Scientist: The target is a stress-response A/B barrel domain-containing protein from Aspergillus: MPVYHIALFKLKSDADPKSVRQWQDLAHAMVGKVPGLLELQAGPPVELTAPMAKGYDMGVVVLVDYVETLATFFTHPSHDEVHELYMQVCEQGSTIGYDIEF

The starting nanobody is: QVQLQESGGGLVQPGGSLRLSCAASGSIDDDYLVGWYRQVPGKERELVATIFRGGGTSFADSARGRFTISRGNAKNTVYLQMNNLKPEDTAVYYCWSLNLLGDLKPTWGQGTQVTVSS

Predicted structure:
Amino acid sequence: MPVYHIALFKLKSDADPKSVRQWQDLAHAMVGKVPGLLELQAGPPVELTAPMAKGYDMGVVVLVDYVETLATFFTHPSHDEVHELYMQVCEQGSTIGYDIEF
Amino acid sequence: QVQLQESGGGLVQPGGSLRLSCAASGSIDDDYLVGWYRQVPGKERELVATIFRGGGTSFADSARGRFTISRGNAKNTVYLQMNNLKPEDTAVYYCWSLNLLGDLKPTWGQGTQVTVSS
């Protein structure tokens, strides 16, 4: 059963916009490198519904083929690079993860 | 962030068994994903076994049916029992952990060599 891995992030007040863009680009580039990773999208809240985001600044939605693939995703070398940028640009401790199997 | 130390590797004949241990410097409870990778020099590391929240487990196809993974009790230890070992199981084995409530960066040990040769 496939899984959506959904994560919401708050950016640091001094986050470098270039580093945020690099974070998104490297996250997107994981598709094709991680076995079982089917799709990844990352972006800020859509303007129309931005108040619903409750102060979160970035959403990441990951589609994997099986729940076990999440372990592969988190431990893959390409995720290490993404994680370093996450640490630079995001507030720690406020990240929400919510995974849906379907 | 917990520190991990692997042990139990060595030289073994095909068909033999080894039990690897991973000692954590702190608690690695149900809020952690924990598992084992292996790496042959010059190749990408391969996820071998994972133990999930609630005790569920998963294995690489090459290990299924031959390996088991378990948690220790208050000693903060994870074990990989490897049975019916084959030459292709030769690799450095790394324990890893991921705090699901933390920064989502995996922690790795130093590795332990497993050599299966006739």

With residues numbered sequentially along each chain, how does it sit?

Colleague: It lies against a mostly helical patch. Its framework residues Tyr37 and Arg45 hydrogen-bond to target Thr75, and Arg45 forms a salt bridge with target Asp80. CDR2 meets the target's Glu68 and Ala71, while CDR3 runs from Ala71 to Met87. All structures and binding outcomes here are computed, and none has been measured.

Scientist: Taking the best design so far as the parent each time, what does Trp96→Gln/Lys105→Asn do? In CDR3, Trp96 rests on target Ala71 and Thr75, and Lys105 on His83.

Colleague: Predicted affinity decreases sharply, and no reliable pose emerges. Shorter polar side chains probably surrender packing, though either edit could be responsible.

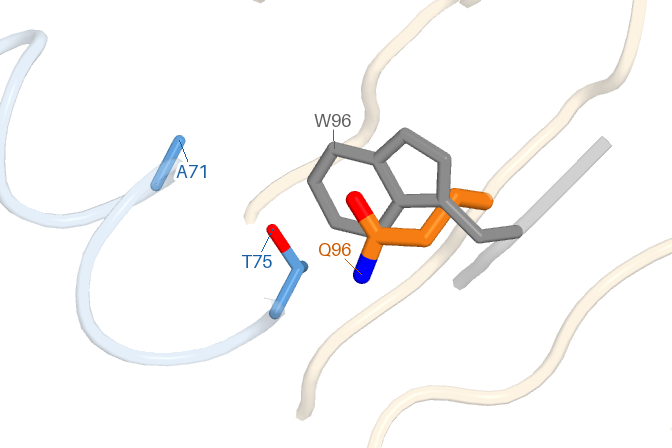
Trp96→Gln near target Ala71 and Thr75, with the old side chain gray, the new one orange and target residues blue. Dashes in these pictures mark polar contacts in a single prediction; a bond that most other predictions lack is treated as absent in the text.

Scientist: And Leu98→Trp/Asp103→Ser, also in CDR3? Leu98 touches target Phe74, while Asp103 contacts Met87 and makes a backbone hydrogen bond with His83.

Colleague: This variant is predicted to bind far worse, and its placement is uncertain. Tryptophan may crowd the interface, or serine may alter the loop.

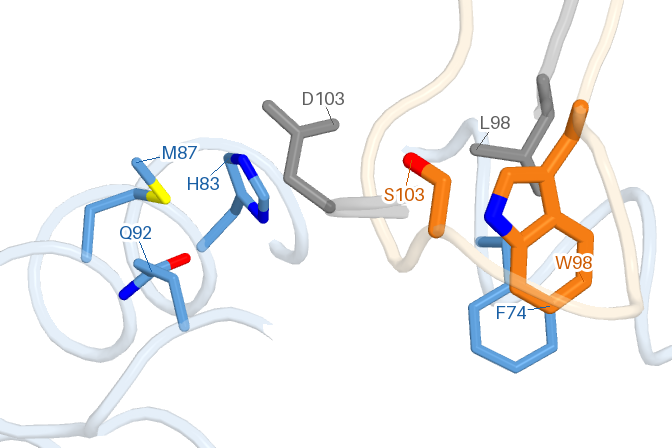
Leu98→Trp/Asp103→Ser with target Phe74, His83, Met87 and Gln92.

Scientist: What about Leu33→Pro/Phe52→Asn? Leu33 in CDR1 has no consistent target contact, and Phe52 in CDR2 lies against target Glu68.

Colleague: The predicted effect is strongly negative, with no dependable pose. Proline could strain the backbone, and asparagine gives up an aromatic surface.

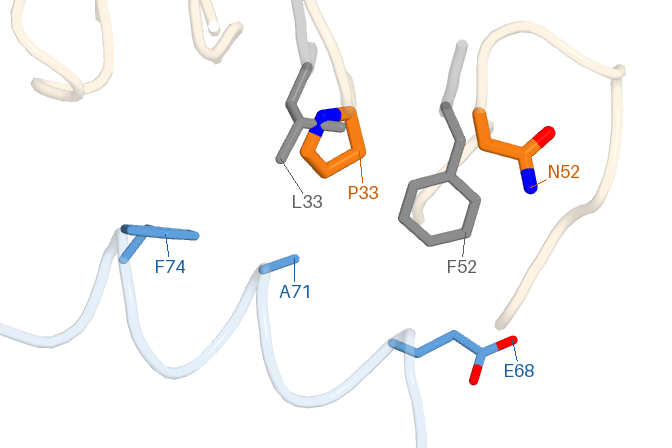
Leu33→Pro/Phe52→Asn with target Glu68, Ala71 and Phe74.

Scientist: What happens with Leu33→Pro alone?

Colleague: It is predicted to be highly deleterious, again without a trustworthy pose. Proline therefore suffices, leaving the effect of Asn52 unknown. Since Leu33 makes no steady contact, the likely problem is proline's restricted backbone and missing amide hydrogen.

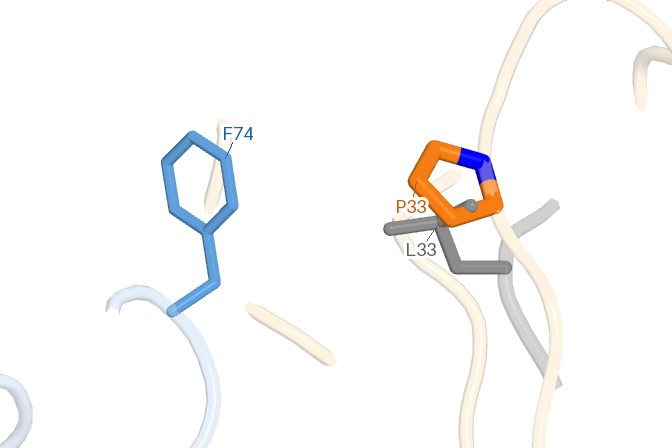
Leu33→Pro near target Phe74.

Scientist: How does Leu98→Ser/Leu104→Ile fare? Leu98 sits on target Phe74, and Leu104 in CDR3 only grazes Phe74, His79 and His83.

Colleague: Predicted affinity decreases greatly, and the binder cannot be placed with confidence. Serine probably leaves Phe74 less covered, although isoleucine's branching near the backbone could also matter.

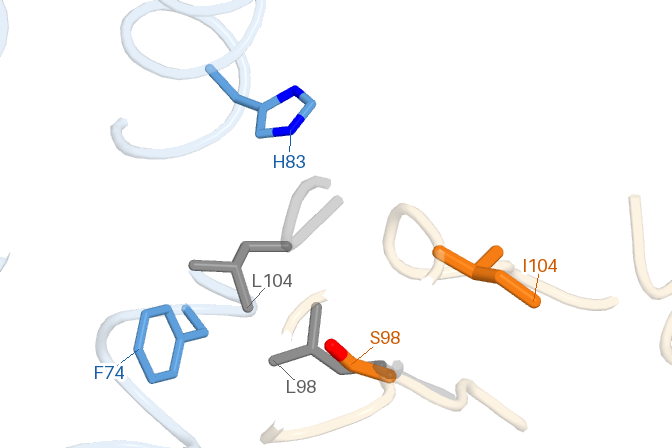
Leu98→Ser/Leu104→Ile, laid onto the parent's pose, with target Phe74 and His83.

Scientist: What of Thr50→Asp/Lys105→Arg? Thr50 in CDR2 meets target Ala71, and Lys105 meets His83.

Colleague: The variant is predicted to bind worse. Both contacts persist, Arg105 adds a salt bridge to target Glu84, and binder Leu33 reaches Ala71. Those gains don't explain the result, but burying aspartate's charge beside nonpolar Ala71 might outweigh them.

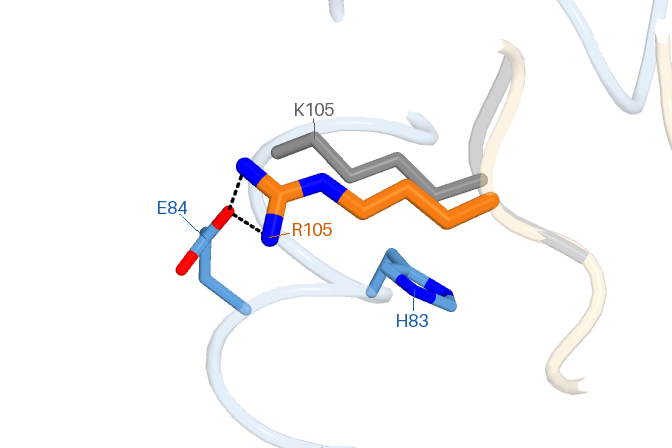
Lys105→Arg with target His83 and Glu84.

Scientist: And Leu33→Phe/Asp103→Glu? Leu33 lacks a steady contact, while Asp103 engages target His83 and Met87.

Colleague: The predicted effect is positive, and this becomes the parent. Glu103 loses His83 but keeps Met87, touches Gln92, and hydrogen-bonds to Thr95 and the Gly93 backbone. Phe33 makes no steady contact, though binder Phe52 gains target Ala71 and binder Leu104 gains Thr95. Glutamate's reach or phenylalanine's bulk might help, but this pair cannot separate them.

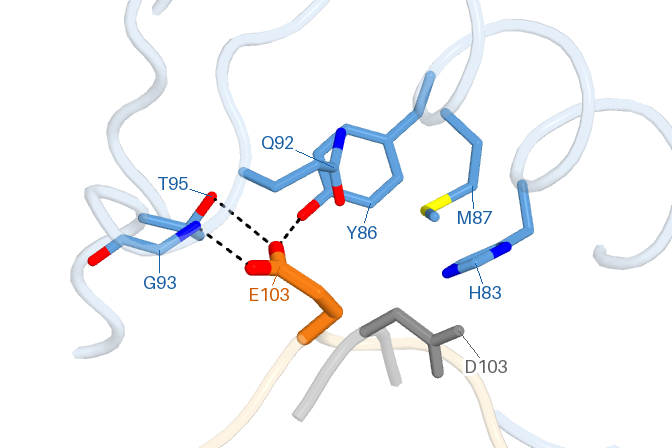
Asp103→Glu with target His83, Tyr86, Met87, Gln92, Gly93 and Thr95.

Scientist: What does Gly55→Arg/Ser58→Ile do? Neither CDR2 residue consistently touches the target in this parent.

Colleague: Predicted affinity decreases. Arg55 merely brushes target Glu68, and Ile58 finds no steady partner. The pose shifts, with binder Phe33 taking over from Phe52 on Glu68 and Ala71, Leu47 leaving Ala71, and Leu104 gaining Phe74. The new side chains seem to offer little in return for the rearrangement.

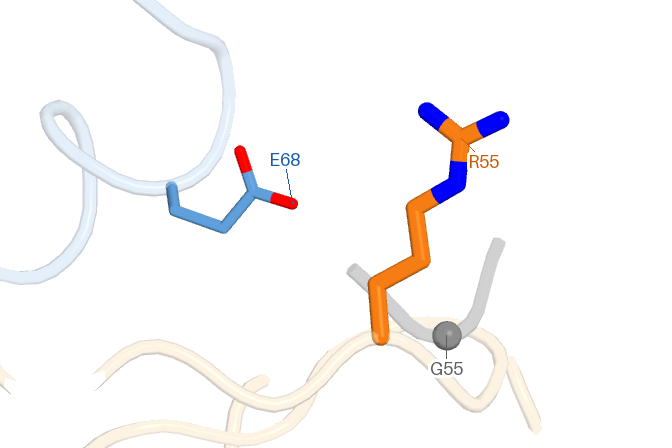
Gly55→Arg near target Glu68, with the parent laid onto the new pose.

Scientist: And Val34→Met/Gly55→Arg? Val34 in CDR1, like Gly55, has no regular target contact.

Colleague: This pair is predicted to be beneficial and is carried forward. Arg55 forms a salt bridge with target Glu68, while Met34 makes no steady contact. The pose shifts here too: Phe33 replaces Phe52 on Glu68 and Ala71, Leu47 leaves Ala71, and framework Glu44 meets target Pro77. The charge pairing may help, but Arg55 appears in both variants, so its companion edit apparently matters.

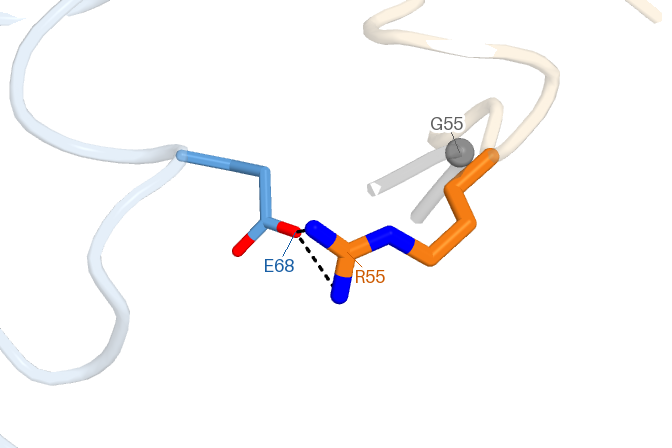
Gly55→Arg and target Glu68, with the previous parent laid onto the new pose.

Scientist: What about Leu98→Thr/Pro106→Ser? Leu98 now covers target Ala71 and Phe74, and Pro106 in CDR3 rests on Thr75.

Colleague: It is predicted to bind much worse, with no convincing pose. Both edits make nonpolar contact points polar, and losing proline may also loosen the loop.

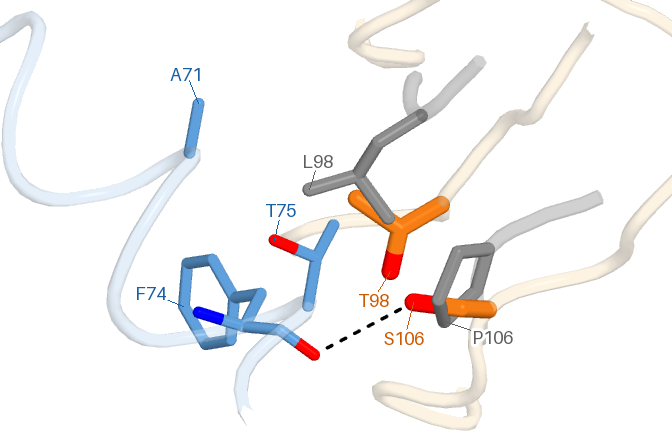
Leu98→Thr/Pro106→Ser with target Ala71, Phe74 and Thr75.

Scientist: How about Trp96→Tyr/Leu100→Phe? Trp96 spans target Ala71 and Thr75, while Leu100 in CDR3 has no steady contact.

Colleague: The predicted effect is negative. Phe100 reaches target Leu70 and Phe74, but Tyr96 retains only Thr75. The smaller ring may lose more at Ala71 than phenylalanine adds.

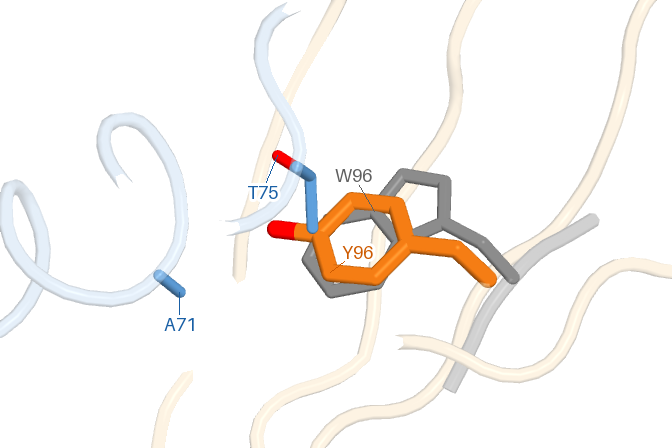
Trp96→Tyr with target Ala71 and Thr75.

Scientist: And Leu100→Lys/Leu104→Glu? Leu100 has no regular partner, and Leu104 leans on target Phe74.

Colleague: Predicted affinity decreases steeply, leaving the pose unresolved. Charged groups probably suit the nonpolar surface around Phe74 poorly, because they must shed water to pack there.

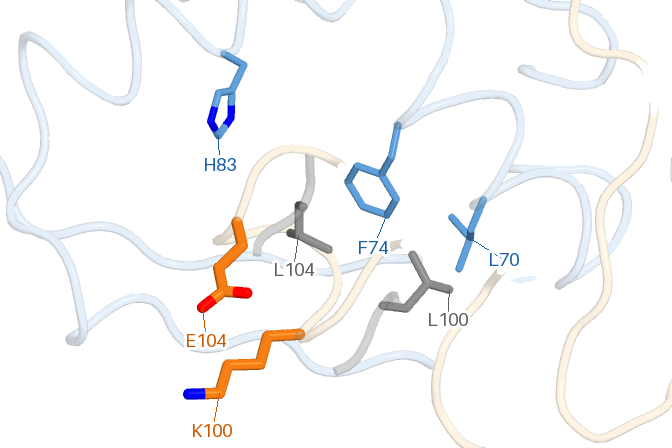
Leu100→Lys/Leu104→Glu with target Leu70, Phe74 and His83.

Scientist: What does Lys105→Tyr do by itself? The lysine lies along target His83.

Colleague: The variant is predicted to bind better and becomes the parent. Tyr105 keeps the His83 contact, and binder Arg45 gains a hydrogen bond to the backbone of target His76. A flat, rigid ring plausibly fits against histidine better than a flexible chain does.

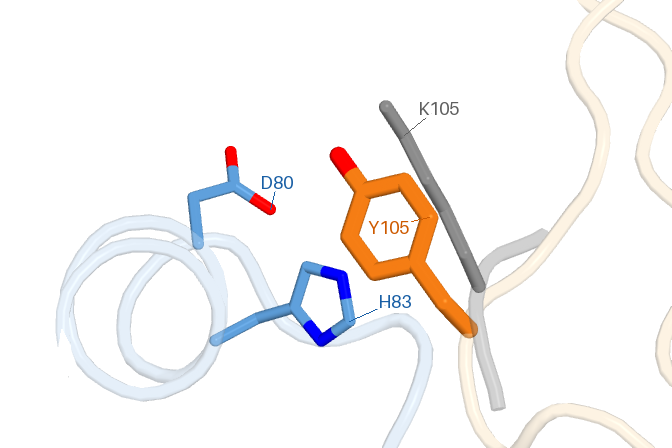
Lys105→Tyr with target Asp80 and His83.

Scientist: And Leu104→Gly, at the leucine touching target Phe74?

Colleague: That is predicted to be deleterious. Gly104 only skims target Phe74 and His79, although binder Glu103 gains a hydrogen bond to target Tyr86. Lost hydrophobic packing and a more flexible loop are likely causes.

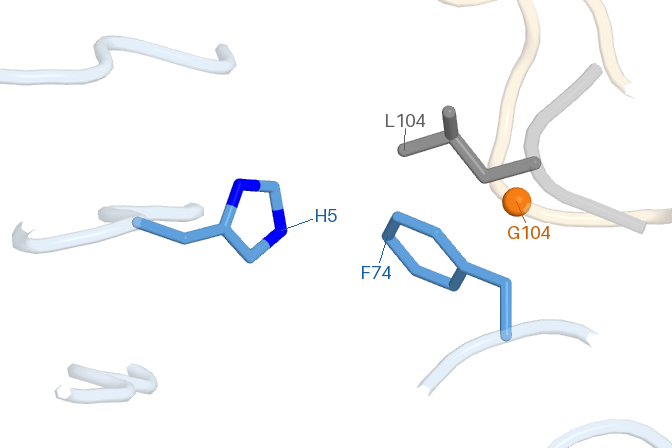
Leu104→Gly with target His5 and Phe74.

Scientist: What about Leu98→Lys/Pro106→Val? Leu98 contacts target Ala71 and Phe74, and Pro106 contacts Thr75.

Colleague: The predicted effect is heavily negative, and no pose is credible. Lysine brings charge to a nonpolar spot, while valine removes proline's backbone constraint. Either could be costly.

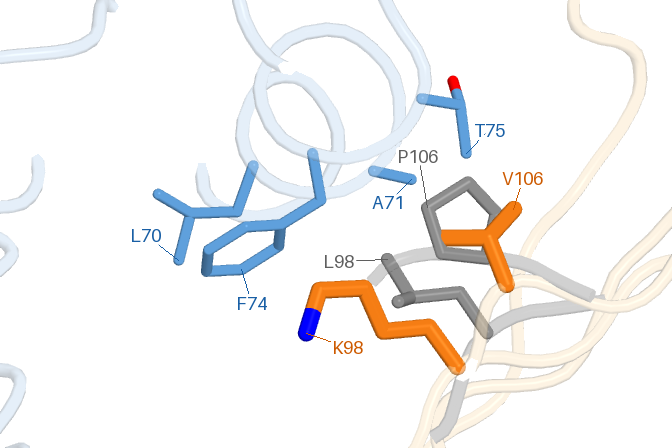
Leu98→Lys/Pro106→Val with target Leu70, Ala71, Phe74 and Thr75.

Scientist: How does Phe33→Asn/Tyr105→Leu fare? Phe33 sits against target Glu68 and Ala71, and Tyr105 against His83.

Colleague: It is predicted to bind far worse, with no reliable placement. Removing both rings probably weakens packing at opposite ends of the patch, though their shares are unknown.

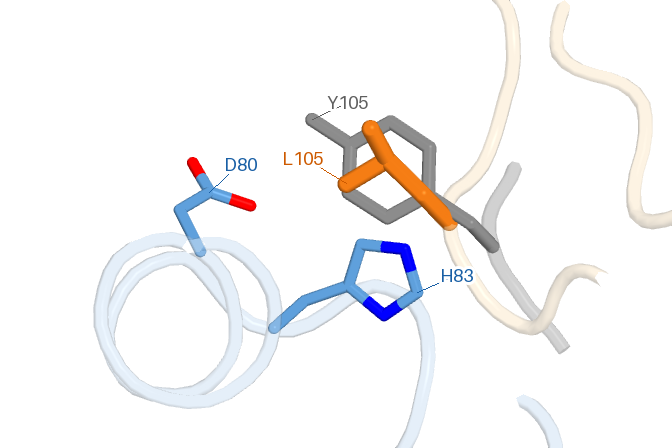
Tyr105→Leu with target Asp80 and His83.

Scientist: And Glu103→Asp? In this parent, Glu103 no longer holds a steady target contact.

Colleague: The edit is predicted to be neutral, so the parent stays. Asp103 has no steady contact either, and binder Arg45 loses its bond to the target's His76 backbone. Side-chain length at 103 seems to matter little in this pose.

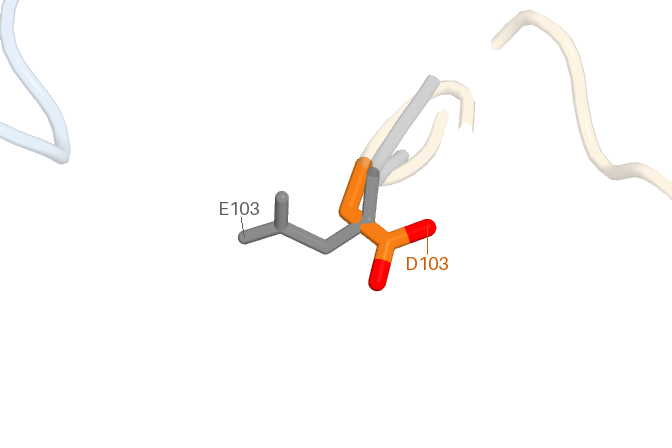
Glu103→Asp, with no target residue close enough to be drawn.

Scientist: Which design is best overall?

Colleague: The one carrying Leu33→Phe/Val34→Met/Gly55→Arg/Asp103→Glu/Lys105→Tyr. It has a confidently modelled interface and is predicted to bind far better than the start: QVQLQESGGGLVQPGGSLRLSCAASGSIDDDYFMGWYRQVPGKERELVATIFRGRGTSFADSARGRFTISRGNAKNTVYLQMNNLKPEDTAVYYCWSLNLLGELYPTWGQGTQVTVSS

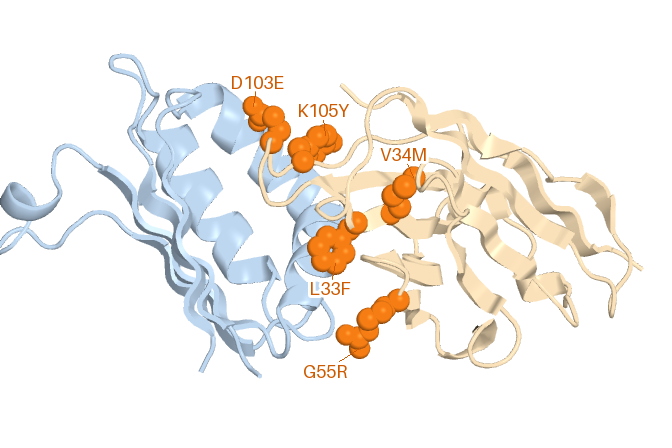
The final complex, with the target pale blue, the binder pale orange and side chains that differ from the start as orange spheres.

Scientist: So what does this target want from a binder?

Colleague: The predictions favor nonpolar cover over the target's Leu70, Ala71, Phe74 and Thr75, supplied by the binder's Trp96, Leu98, Leu100, Leu104 and Pro106. They also favor aromatic rings on either side, with binder Phe33 at target Glu68 and Ala71, and Tyr105 at His83. Among the retained edits, only Tyr105 shows a predicted benefit in isolation.

Binder Tyr37 and Arg45 provide hydrogen bonds around target Thr75 and His76, plus Arg45's salt bridge to Asp80, though neither position is varied. Position 103 accepts either acid, and Arg55's salt bridge is not a steady feature of the final model.

The predictions argue against proline at binder position 33 and glycine at 104. Less directly, since the evidence comes from paired edits, they argue against replacing Leu98, shrinking Trp96, or putting polar or charged side chains against target Ala71 and Phe74.